# Reading an antibody interface with a HicB family protein

The target is a bacterial HicB family protein: MDVNKYTYKVFWSEEDQEYVATVAEFPSLSWLASDRQKAESGLLHLVAEVIEDLEQNGEKAPVPLG

The starting antibody Fv, with each chain numbered sequentially, is: VH: EVQLVQSGPEVKKPGASIKVSCRASGYTFTDRAITWVRQAPGQGLEWMGWIDPESGNTNSAQKFQGRVTMTTDTSTSTAYMEVRSLRSDDTAVYYCARLTGAGYYPATIAYWGQGTLVTVSS VL: DIVMTQSPLSLPVTLGQPASISCRSSRGFLGFYADSSINWFQQRPGQSPRRLIHNLDDRSSGVPDRFSGSGSRTDFTLKISRVEAEDVGVYYCMQNLELPYTFGQGTKVEIK

The two are predicted to dock like this:
């Protein structure tokens, strides 16, 4: 599974004073970080790990929307 | 800017209770959980629990279950932590702190109040 | 409960020299998410704790780049590349992987 095909967004949170990365296909996941690139990278690693865990448990990963 | 302003220091006798207040500003109070951490004199930090102001849900460390109640008043953006049946070893500085993150990301501690010294002595 | 054990508990340092603080967990943190559940706080004398680092190695706003975090599994480290006088205080690691959140015992950094 190519995690780069999922739909990512990164935005600034005034309340946390950090960047927030989100991914449409995994609405329960986010990653907060001090800069945009760290937020995106952290979320990509998290998504990759979640997919690996789903496959090990015989569960199906979400299909990329785009 | 996020600020957490706590109530002033207190002296209590064993067996009494204490309710520490923590007024939050600089963000939407119901968007983030408040956690409580204490520090006995000359000792390290000890996590007590947290409360989600939107739902009212709480989680407390097992050590404090049955003695600690955490509440909020959303109309005043204030969190409260009450310790009942105080003992001398409850003497500590009690901190409120705000957790980070919205929704699904595991939260960590980002902003701390100034602390409230509670002294329990006979 | 996950026990976090710091060493050393007392760390006298010379100004301008590097310092290193170890934090060891009682359970292995397996994977990116778990390893990212490490935080470091600084408590200067008479002050509230201040977050230095979260997500293992991500410095908070206003924290000098001489502070860095690293580690994996059971072994985590806070490094100060060149100690300054303002770095005096007690440093705590904390895990937020699971409840209850737990802190190390603290490492007192002093200038010798």
């Amino acid at each position: 599974m190519d995690v780069n095909k999922y739909t990512y967004k990164v935005f600034w949170s005034e309340e946390d004073q950090e960047y927030v990365a989100t991914v449409a296909e995994f609405p329960s996941l986010s990653w907060l970080a001090s800069d945009r690139q760290k937020a995106e990278s952290g979320l990509l690693h998290l998504v990759a790990e979640v997919i690996e865990d789903l496959e090990q448990n015989g569960e199906k990963a979400p299909v990329p929307l785009g | 800017e996020v600020q957490l302003v706590q109530s002033g220091p207190e002296v209590k006798k064993p067996g009494a209770s204490i309710k520490v207040s923590c007024r939050a500003s600089g963000y939407t109070f119901t968007d983030r959980a408040i956690t409580w951490v204490r520090q006995a004199p000359g000792q390290g930090l000890e996590w007590m629990g947290w409360i989600d102001p939107e739902s009212g849900n709480t989680n407390s460390a097992q050590k404090f279950q049955g003695r600690v109640t955490m509440t909020t008043d959303t109309s005043t953006s204030t969190a409260y932590m009450e310790v009942r049946s105080l003992r001398s070893d409850d003497t500590a500085v009690y901190y409120c702190a705000r957790l980070t993150g919205a929704g699904y990301y595991p939260a960590t501690i980002a902003y701390w109040g100034q602390g409230t010294l509670v002294t329990v002595s006979s | 409960d996950i026990v976090m054990t710091q060493s050393p508990l007392s760390l006298p340092v010379t100004l301008g020299q590097p310092a290193s603080i170890s934090c060891r967990s009682s359970r292995g943190f397996l994977g990116f998410y778990a390893d990212s559940s490490i935080n470091w706080f600084q408590q200067r004398p008479g002050q509230s704790p201040r977050r230095l680092i979260h997500n293992l190695d991500d410095r908070s706003s206003g924290v000098p780049d001489r502070f860095s975090g690293s580690g994996s599994r059971t072994d985590f480290t806070l490094k100060i590349s060149r100690v300054e006088a303002e770095d005096v205080g007690v440093y705590y690691c904390m895990q937020n992987l699971e409840l209850p959140y737990t802190f190390g015992q603290g490492t007192k950094v002093e200038i010798k």

All structures and binding effects described here come from prediction rather than measurement.

## 1. VH R32V

In the starting design, our first reference, VH R32 of CDR-H1 forms salt bridges with target E15 and D16. What happens when a small, nonpolar valine takes its place?

The variant ranks lower and is set aside. Valine only grazes target E15, and both salt bridges disappear. Elsewhere, VH Y104 gains packing against target V20 and L32, and the VH Y105 backbone gains a hydrogen bond to target S30, but these apparently cannot replace the charge pairing.

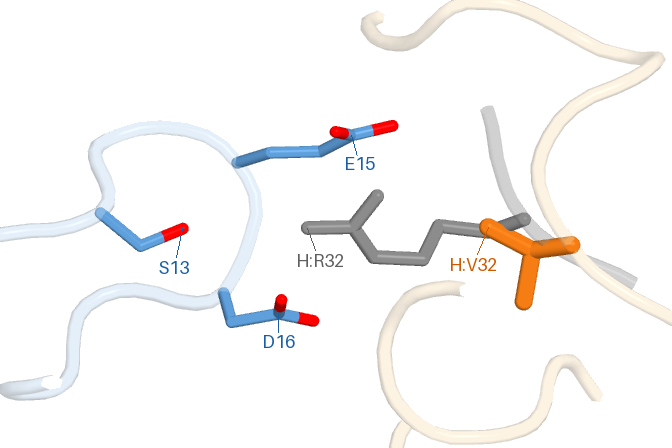
VH R32V is shown near target S13, E15 and D16, with the old side chain gray, the new one orange and target residues blue. Dashes in these pictures mark polar contacts in a single prediction; only those that persist from model to model count as bonds in the text.

## 2. VL D58N

VL D58 in CDR-L2 forms a salt bridge with target K38 and hydrogen bonds with the backbone and side chain of target S34, yet it lies near the like-charged target E18. How does uncharged, similarly shaped asparagine fare?

It is predicted to be strongly deleterious, so aspartate stays. No reliable pose emerges from which to read new contacts. The attraction to target K38 may matter more than any repulsion from target E18.

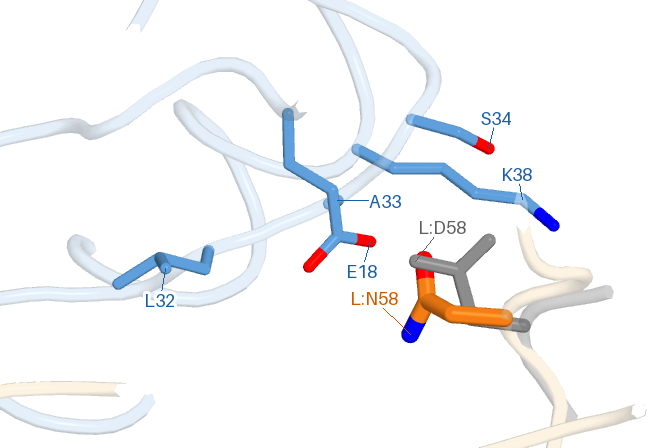
VL D58N is shown with target E18, L32, A33, S34 and K38.

## 3. VH R32N

Can asparagine, which is polar but uncharged, stand in for the salt bridges from VH R32 to target E15 and D16?

The variant underperforms in silico, leaving the reference unchanged. Asparagine makes only glancing contact with the two acids, while VH Y104 and Y105 gain the same contacts as in the valine variant. Polarity alone seems insufficient without arginine's charge or reach.

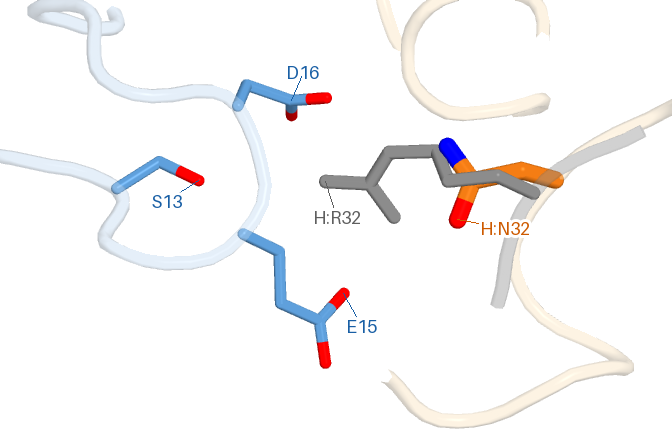
VH R32N appears beside target S13, E15 and D16.

## 4. VL D58F

What if an aromatic ring replaces VL D58, the partner of target S34 and K38?

Phenylalanine ranks far lower and is dropped, and the complex cannot be modelled with confidence. Two very different uncharged residues share this outcome, which suggests that the carboxylate itself matters.

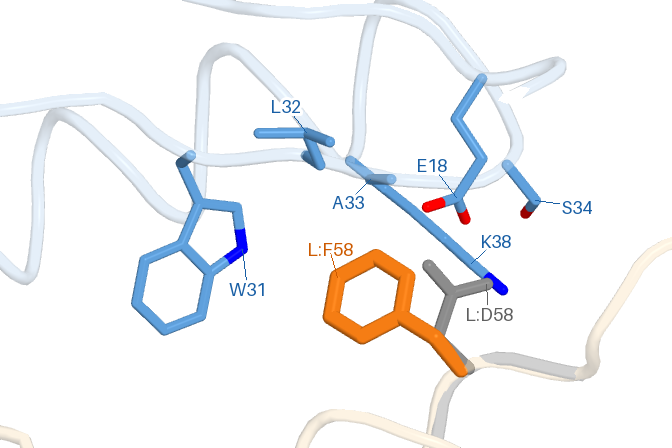
VL D58F is laid onto the earlier design's pose, among target E18, W31, L32, A33, S34 and K38.

## 5. VH R32K

Lysine offers a positive charge on a different end group. How does it compare with VH R32 opposite target E15 and D16?

The substitution is predicted to be about neutral, and the reference keeps arginine. Lysine retains the salt bridge to target D16, though not the one to E15. Set beside valine and asparagine, this points to a long, positive side chain as the useful feature.

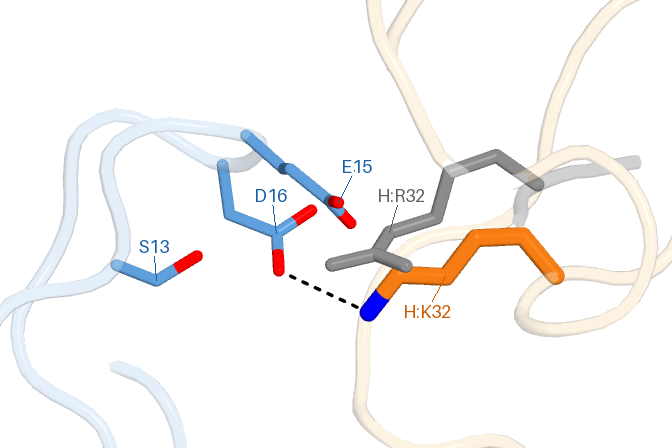
VH R32K is drawn with target S13, E15 and D16.

## 6. VH Y27S/Y111R

VH Y27 in CDR-H1 rests against target E15, while VH Y111 in CDR-H3 skims target E15, D16 and Q17. What follows when they become serine and arginine, respectively?

The pair outperforms the reference in silico and is carried forward. VH S27 still packs against target E15, whereas VH R111 has no consistent target contact. VH V2 and R32 gain packing against target E15, and VH R32 forms a hydrogen bond with target S13. VH T28 loses its hydrogen bond to target E15, and VH D31 no longer sits against that like-charged residue.

Reduced repulsion and an added positive charge might suit this acidic loop, but neither substitution can be credited separately.

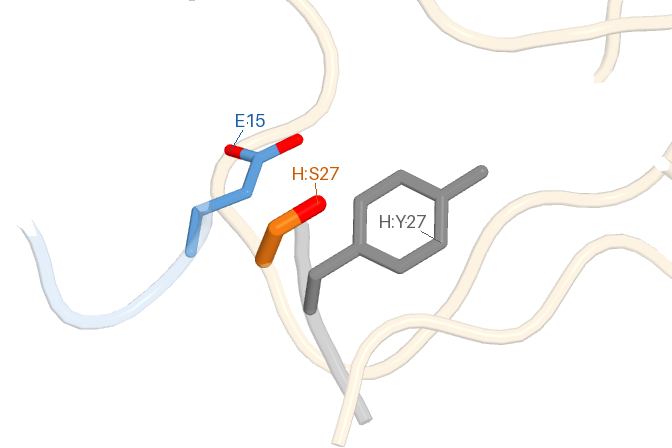
VH Y27S is shown next to target E15.

## 7. VH G101K

VH G101 in CDR-H3 lightly touches target D16 and L32. What does a lysine do so close to that aspartate?

The variant is predicted to bind far worse and is discarded. Lysine merely brushes target D16. The backbone hydrogen bond between VH Y105 and target S30 is lost, as is the bond from VH R32 to target S13. Target E15 gains a salt bridge with VH R32 but again lies near the acidic VH D31. A side chain here may distort the loop.

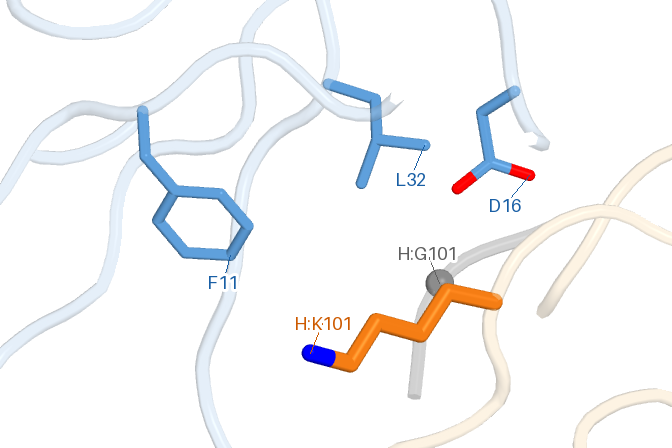
VH G101K appears with target F11, D16 and L32.

## 8. VL Y33F

VL Y33 in CDR-L1 lies against target W31 and L46, and its backbone forms a hydrogen bond with target E49. What is the effect of removing just its hydroxyl?

Phenylalanine ranks lower, so the reference stands. The contacts with target L46 and E49 persist, but packing against target W31 drops away. A polar tip may help position this side chain.

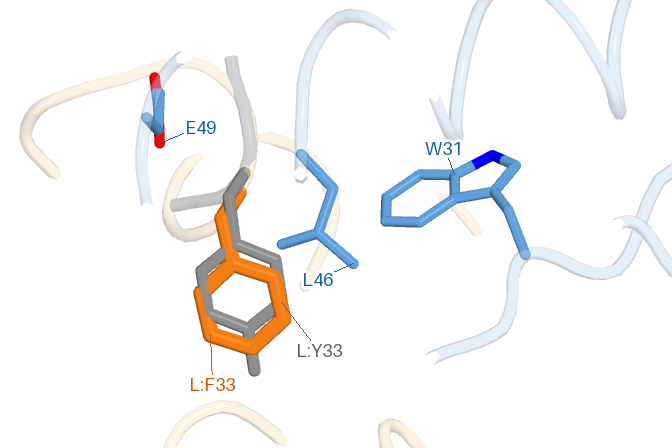
VL Y33F is shown beside target W31, L46 and E49.

## 9. VH T100Y/VL Y33L

VH T100 in CDR-H3 has marginal contact with target D16 and L32, while VL Y33 meets target W31, L46 and E49. How does the design respond to tyrosine at the first position and leucine at the second?

It underperforms by a wide margin in silico and is not kept. The pose is too uncertain to assign contacts. Crowding in CDR-H3 and poorer packing in CDR-L1 are both plausible, and this variant cannot separate them.

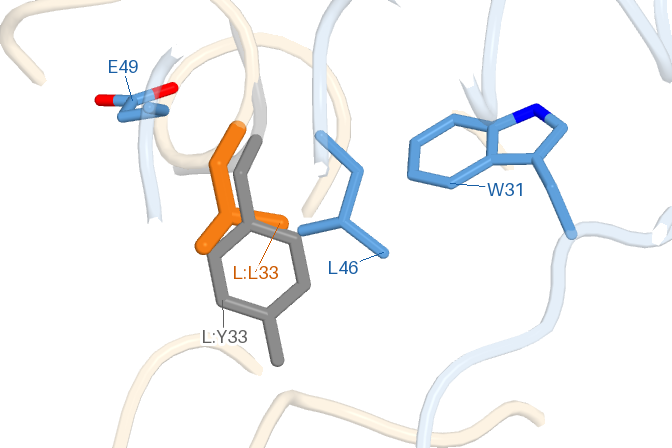
VL Y33L is drawn with target W31, L46 and E49.

## 10. VL G31L

VL G31 in CDR-L1 only just reaches target E49. What comes of giving it a leucine side chain?

The substitution is predicted to be deleterious, and glycine remains. Leucine still scarcely meets target E49, although VL Y33 gains packing against that residue. These contacts do not explain the decline.

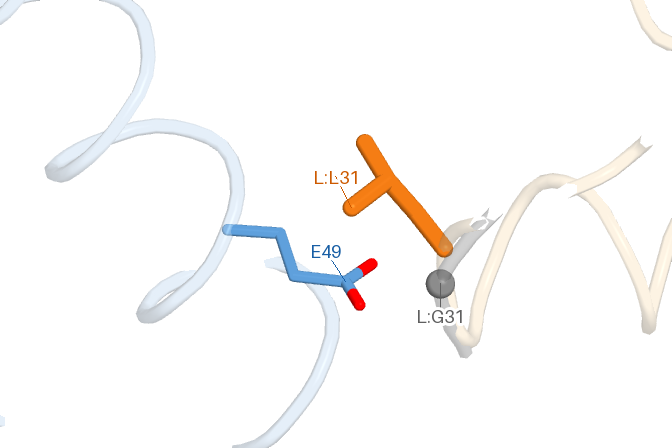
VL G31L appears near target E49.

## 11. VH G101V

Does a compact, hydrophobic valine suit the place where VH G101 skims target D16 and L32?

The variant ranks far lower and is set aside. Valine makes the same faint contacts, so the cause may lie within the loop, where glycine permits tight spacing and backbone angles that other residues resist.

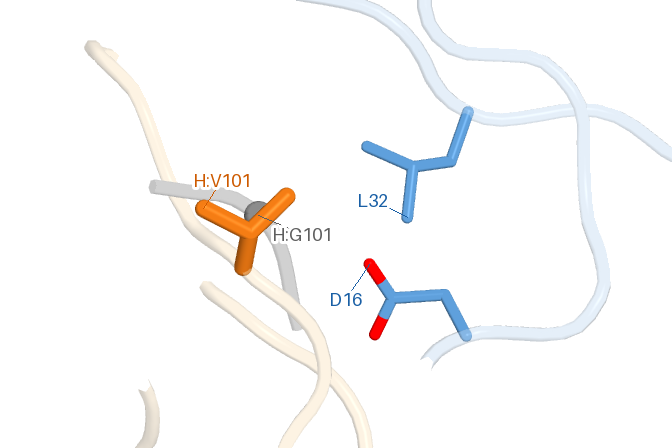
VH G101V is shown with target D16 and L32.

## 12. VL S36M/N55W

VL S36 in CDR-L1 and VL N55 in CDR-L2 both lean on target W31, and the asparagine also forms a hydrogen bond with the target L32 backbone. What happens with the bulkier methionine and tryptophan?

Predicted binding is much worse, and neither substitution is retained. Both positions keep their contacts, and new packing joins VH P106 to target L46 and VL Y33 to target E49. However, VH R32 loses its hydrogen bond to target S13 and its packing against target E15, and VH Y105 loses its backbone bond to target S30. Bulk at either position may shift the antibody at the expense of VH.

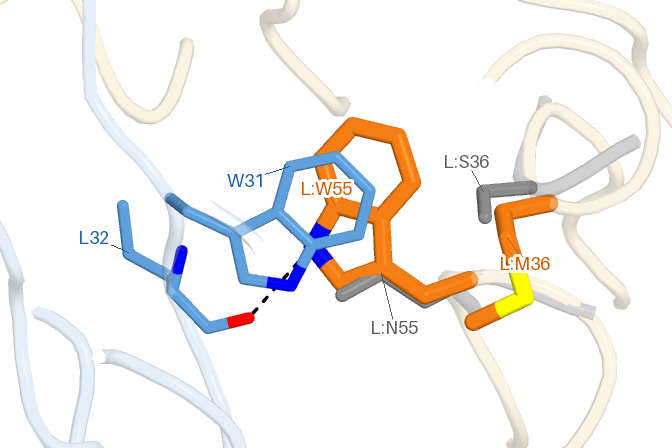
VL S36M/N55W is drawn beside target W31 and L32.

## 13. VH G101P/VL Y33G

VH G101 grazes target D16 and L32, and VL Y33 contacts target W31, L46 and E49. What if proline stiffens the first site while glycine removes the side chain at the second?

The combination is predicted to be strongly deleterious and is dropped. It yields no trustworthy pose. Loop strain, lost packing or both could be responsible.

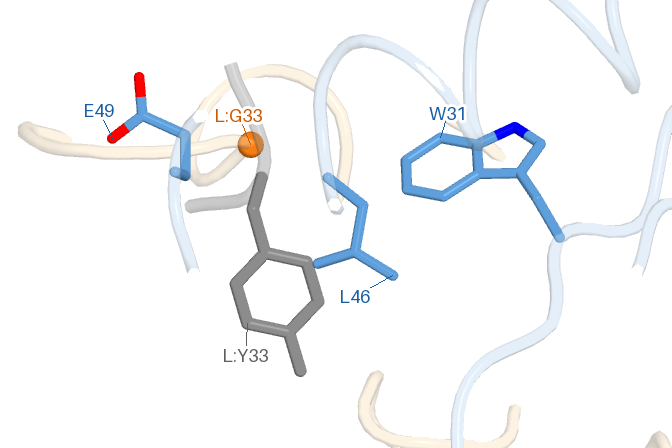
VL Y33G appears with target W31, L46 and E49.

## 14. VH Y104R

VH Y104 in CDR-H3 touches target P27 and S28 in the starting design but has no persistent contact in the current reference. How does arginine fare here?

It ranks higher, and the variant becomes the reference. VH R104 lies along target T22, S28, L29 and S30, while VH R32 gains a salt bridge to target E15. The new arginine forms no salt bridge itself, so the benefit may come from a flexible chain fitting this largely polar surface.

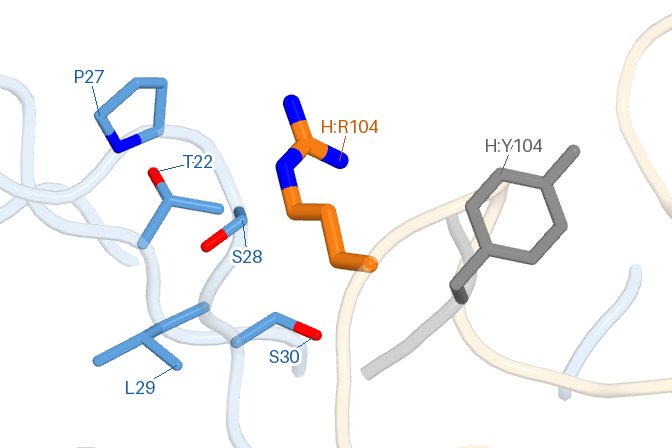
VH Y104R is shown with the old binder laid onto the new pose, near target T22, P27, S28, L29 and S30.

## 15. VH G101P

VH G101 now lightly touches target D16, S30 and L32. What does proline do on its own?

The variant underperforms severely in silico, so glycine stays. Proline packs against target L32, but VH R104 loses its packing against target T22 and S28, and VH Y105 loses a backbone hydrogen bond to target S28. Together with lysine and valine, this suggests that the loop depends on glycine's small size or backbone freedom.

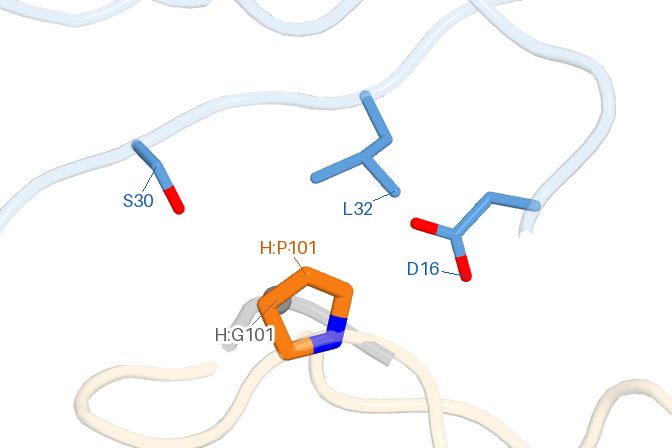
VH G101P is drawn with target D16, S30 and L32.

## 16. VL Y33R

In the current reference, VL Y33 rests on target L46 and bonds through its backbone to target E49. What happens when arginine replaces the ring?

The substitution is predicted to be beneficial and is kept. VL R33 preserves both contacts and adds packing against target W31. VH Y105 also gains packing against target L29, as does VL D58 against target S34. Arginine's long stem and flat, charged end can suit leucine and tryptophan neighbours, consistent with the preference for a polar tip inferred from phenylalanine.

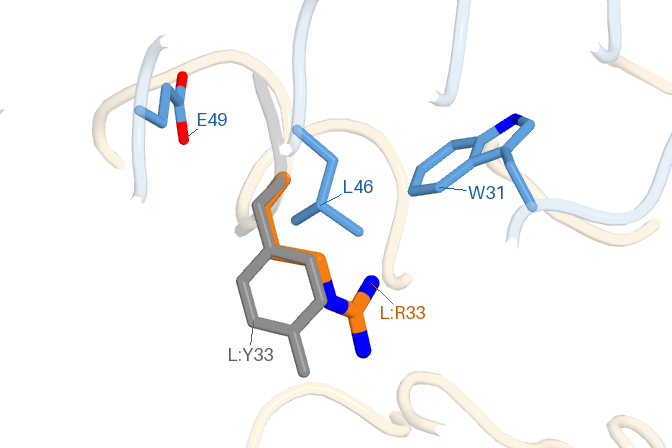
VL Y33R appears beside target W31, L46 and E49.

## What the predictions favor

The best design carries VH Y27S/Y104R/Y111R and VL Y33R, ranks far higher than the start and has a confidently predicted interface. Its sequence is: VH: EVQLVQSGPEVKKPGASIKVSCRASGSTFTDRAITWVRQAPGQGLEWMGWIDPESGNTNSAQKFQGRVTMTTDTSTSTAYMEVRSLRSDDTAVYYCARLTGAGRYPATIARWGQGTLVTVSS VL: DIVMTQSPLSLPVTLGQPASISCRSSRGFLGFRADSSINWFQQRPGQSPRRLIHNLDDRSSGVPDRFSGSGSRTDFTLKISRVEAEDVGVYYCMQNLELPYTFGQGTKVEIK

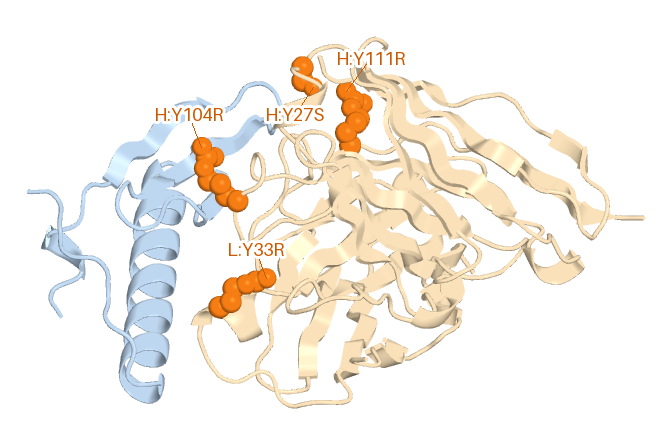
The whole final complex shows the target in pale blue, the binder in pale orange and the side chains that differ from the start as orange spheres.

Opposite target E15 and D16, the predictions favor long, positive side chains: arginine or lysine at VH 32, with VH R98 supplying another modelled salt bridge. VH S27 and R111 are supported only as a pair. Along target S28 to S30, they favor arginine at VH 104 and a CDR-H3 shape that preserves the backbone hydrogen bonds of VH Y105.

Around target W31 and the neighbouring helix, VL F32, S36 and N55 supply packing, and VL 33 does best with arginine, which combines reach with a polar end. Target S34 and K38 are best met by aspartate at VL 58, despite the nearby target E18.

The predictions discourage short, uncharged residues at VH 32, removing the charge of VL D58, leucine at VL 31, enlarging VL S36 and N55 together, and replacing VH G101, which appears important even though it hardly touches the target.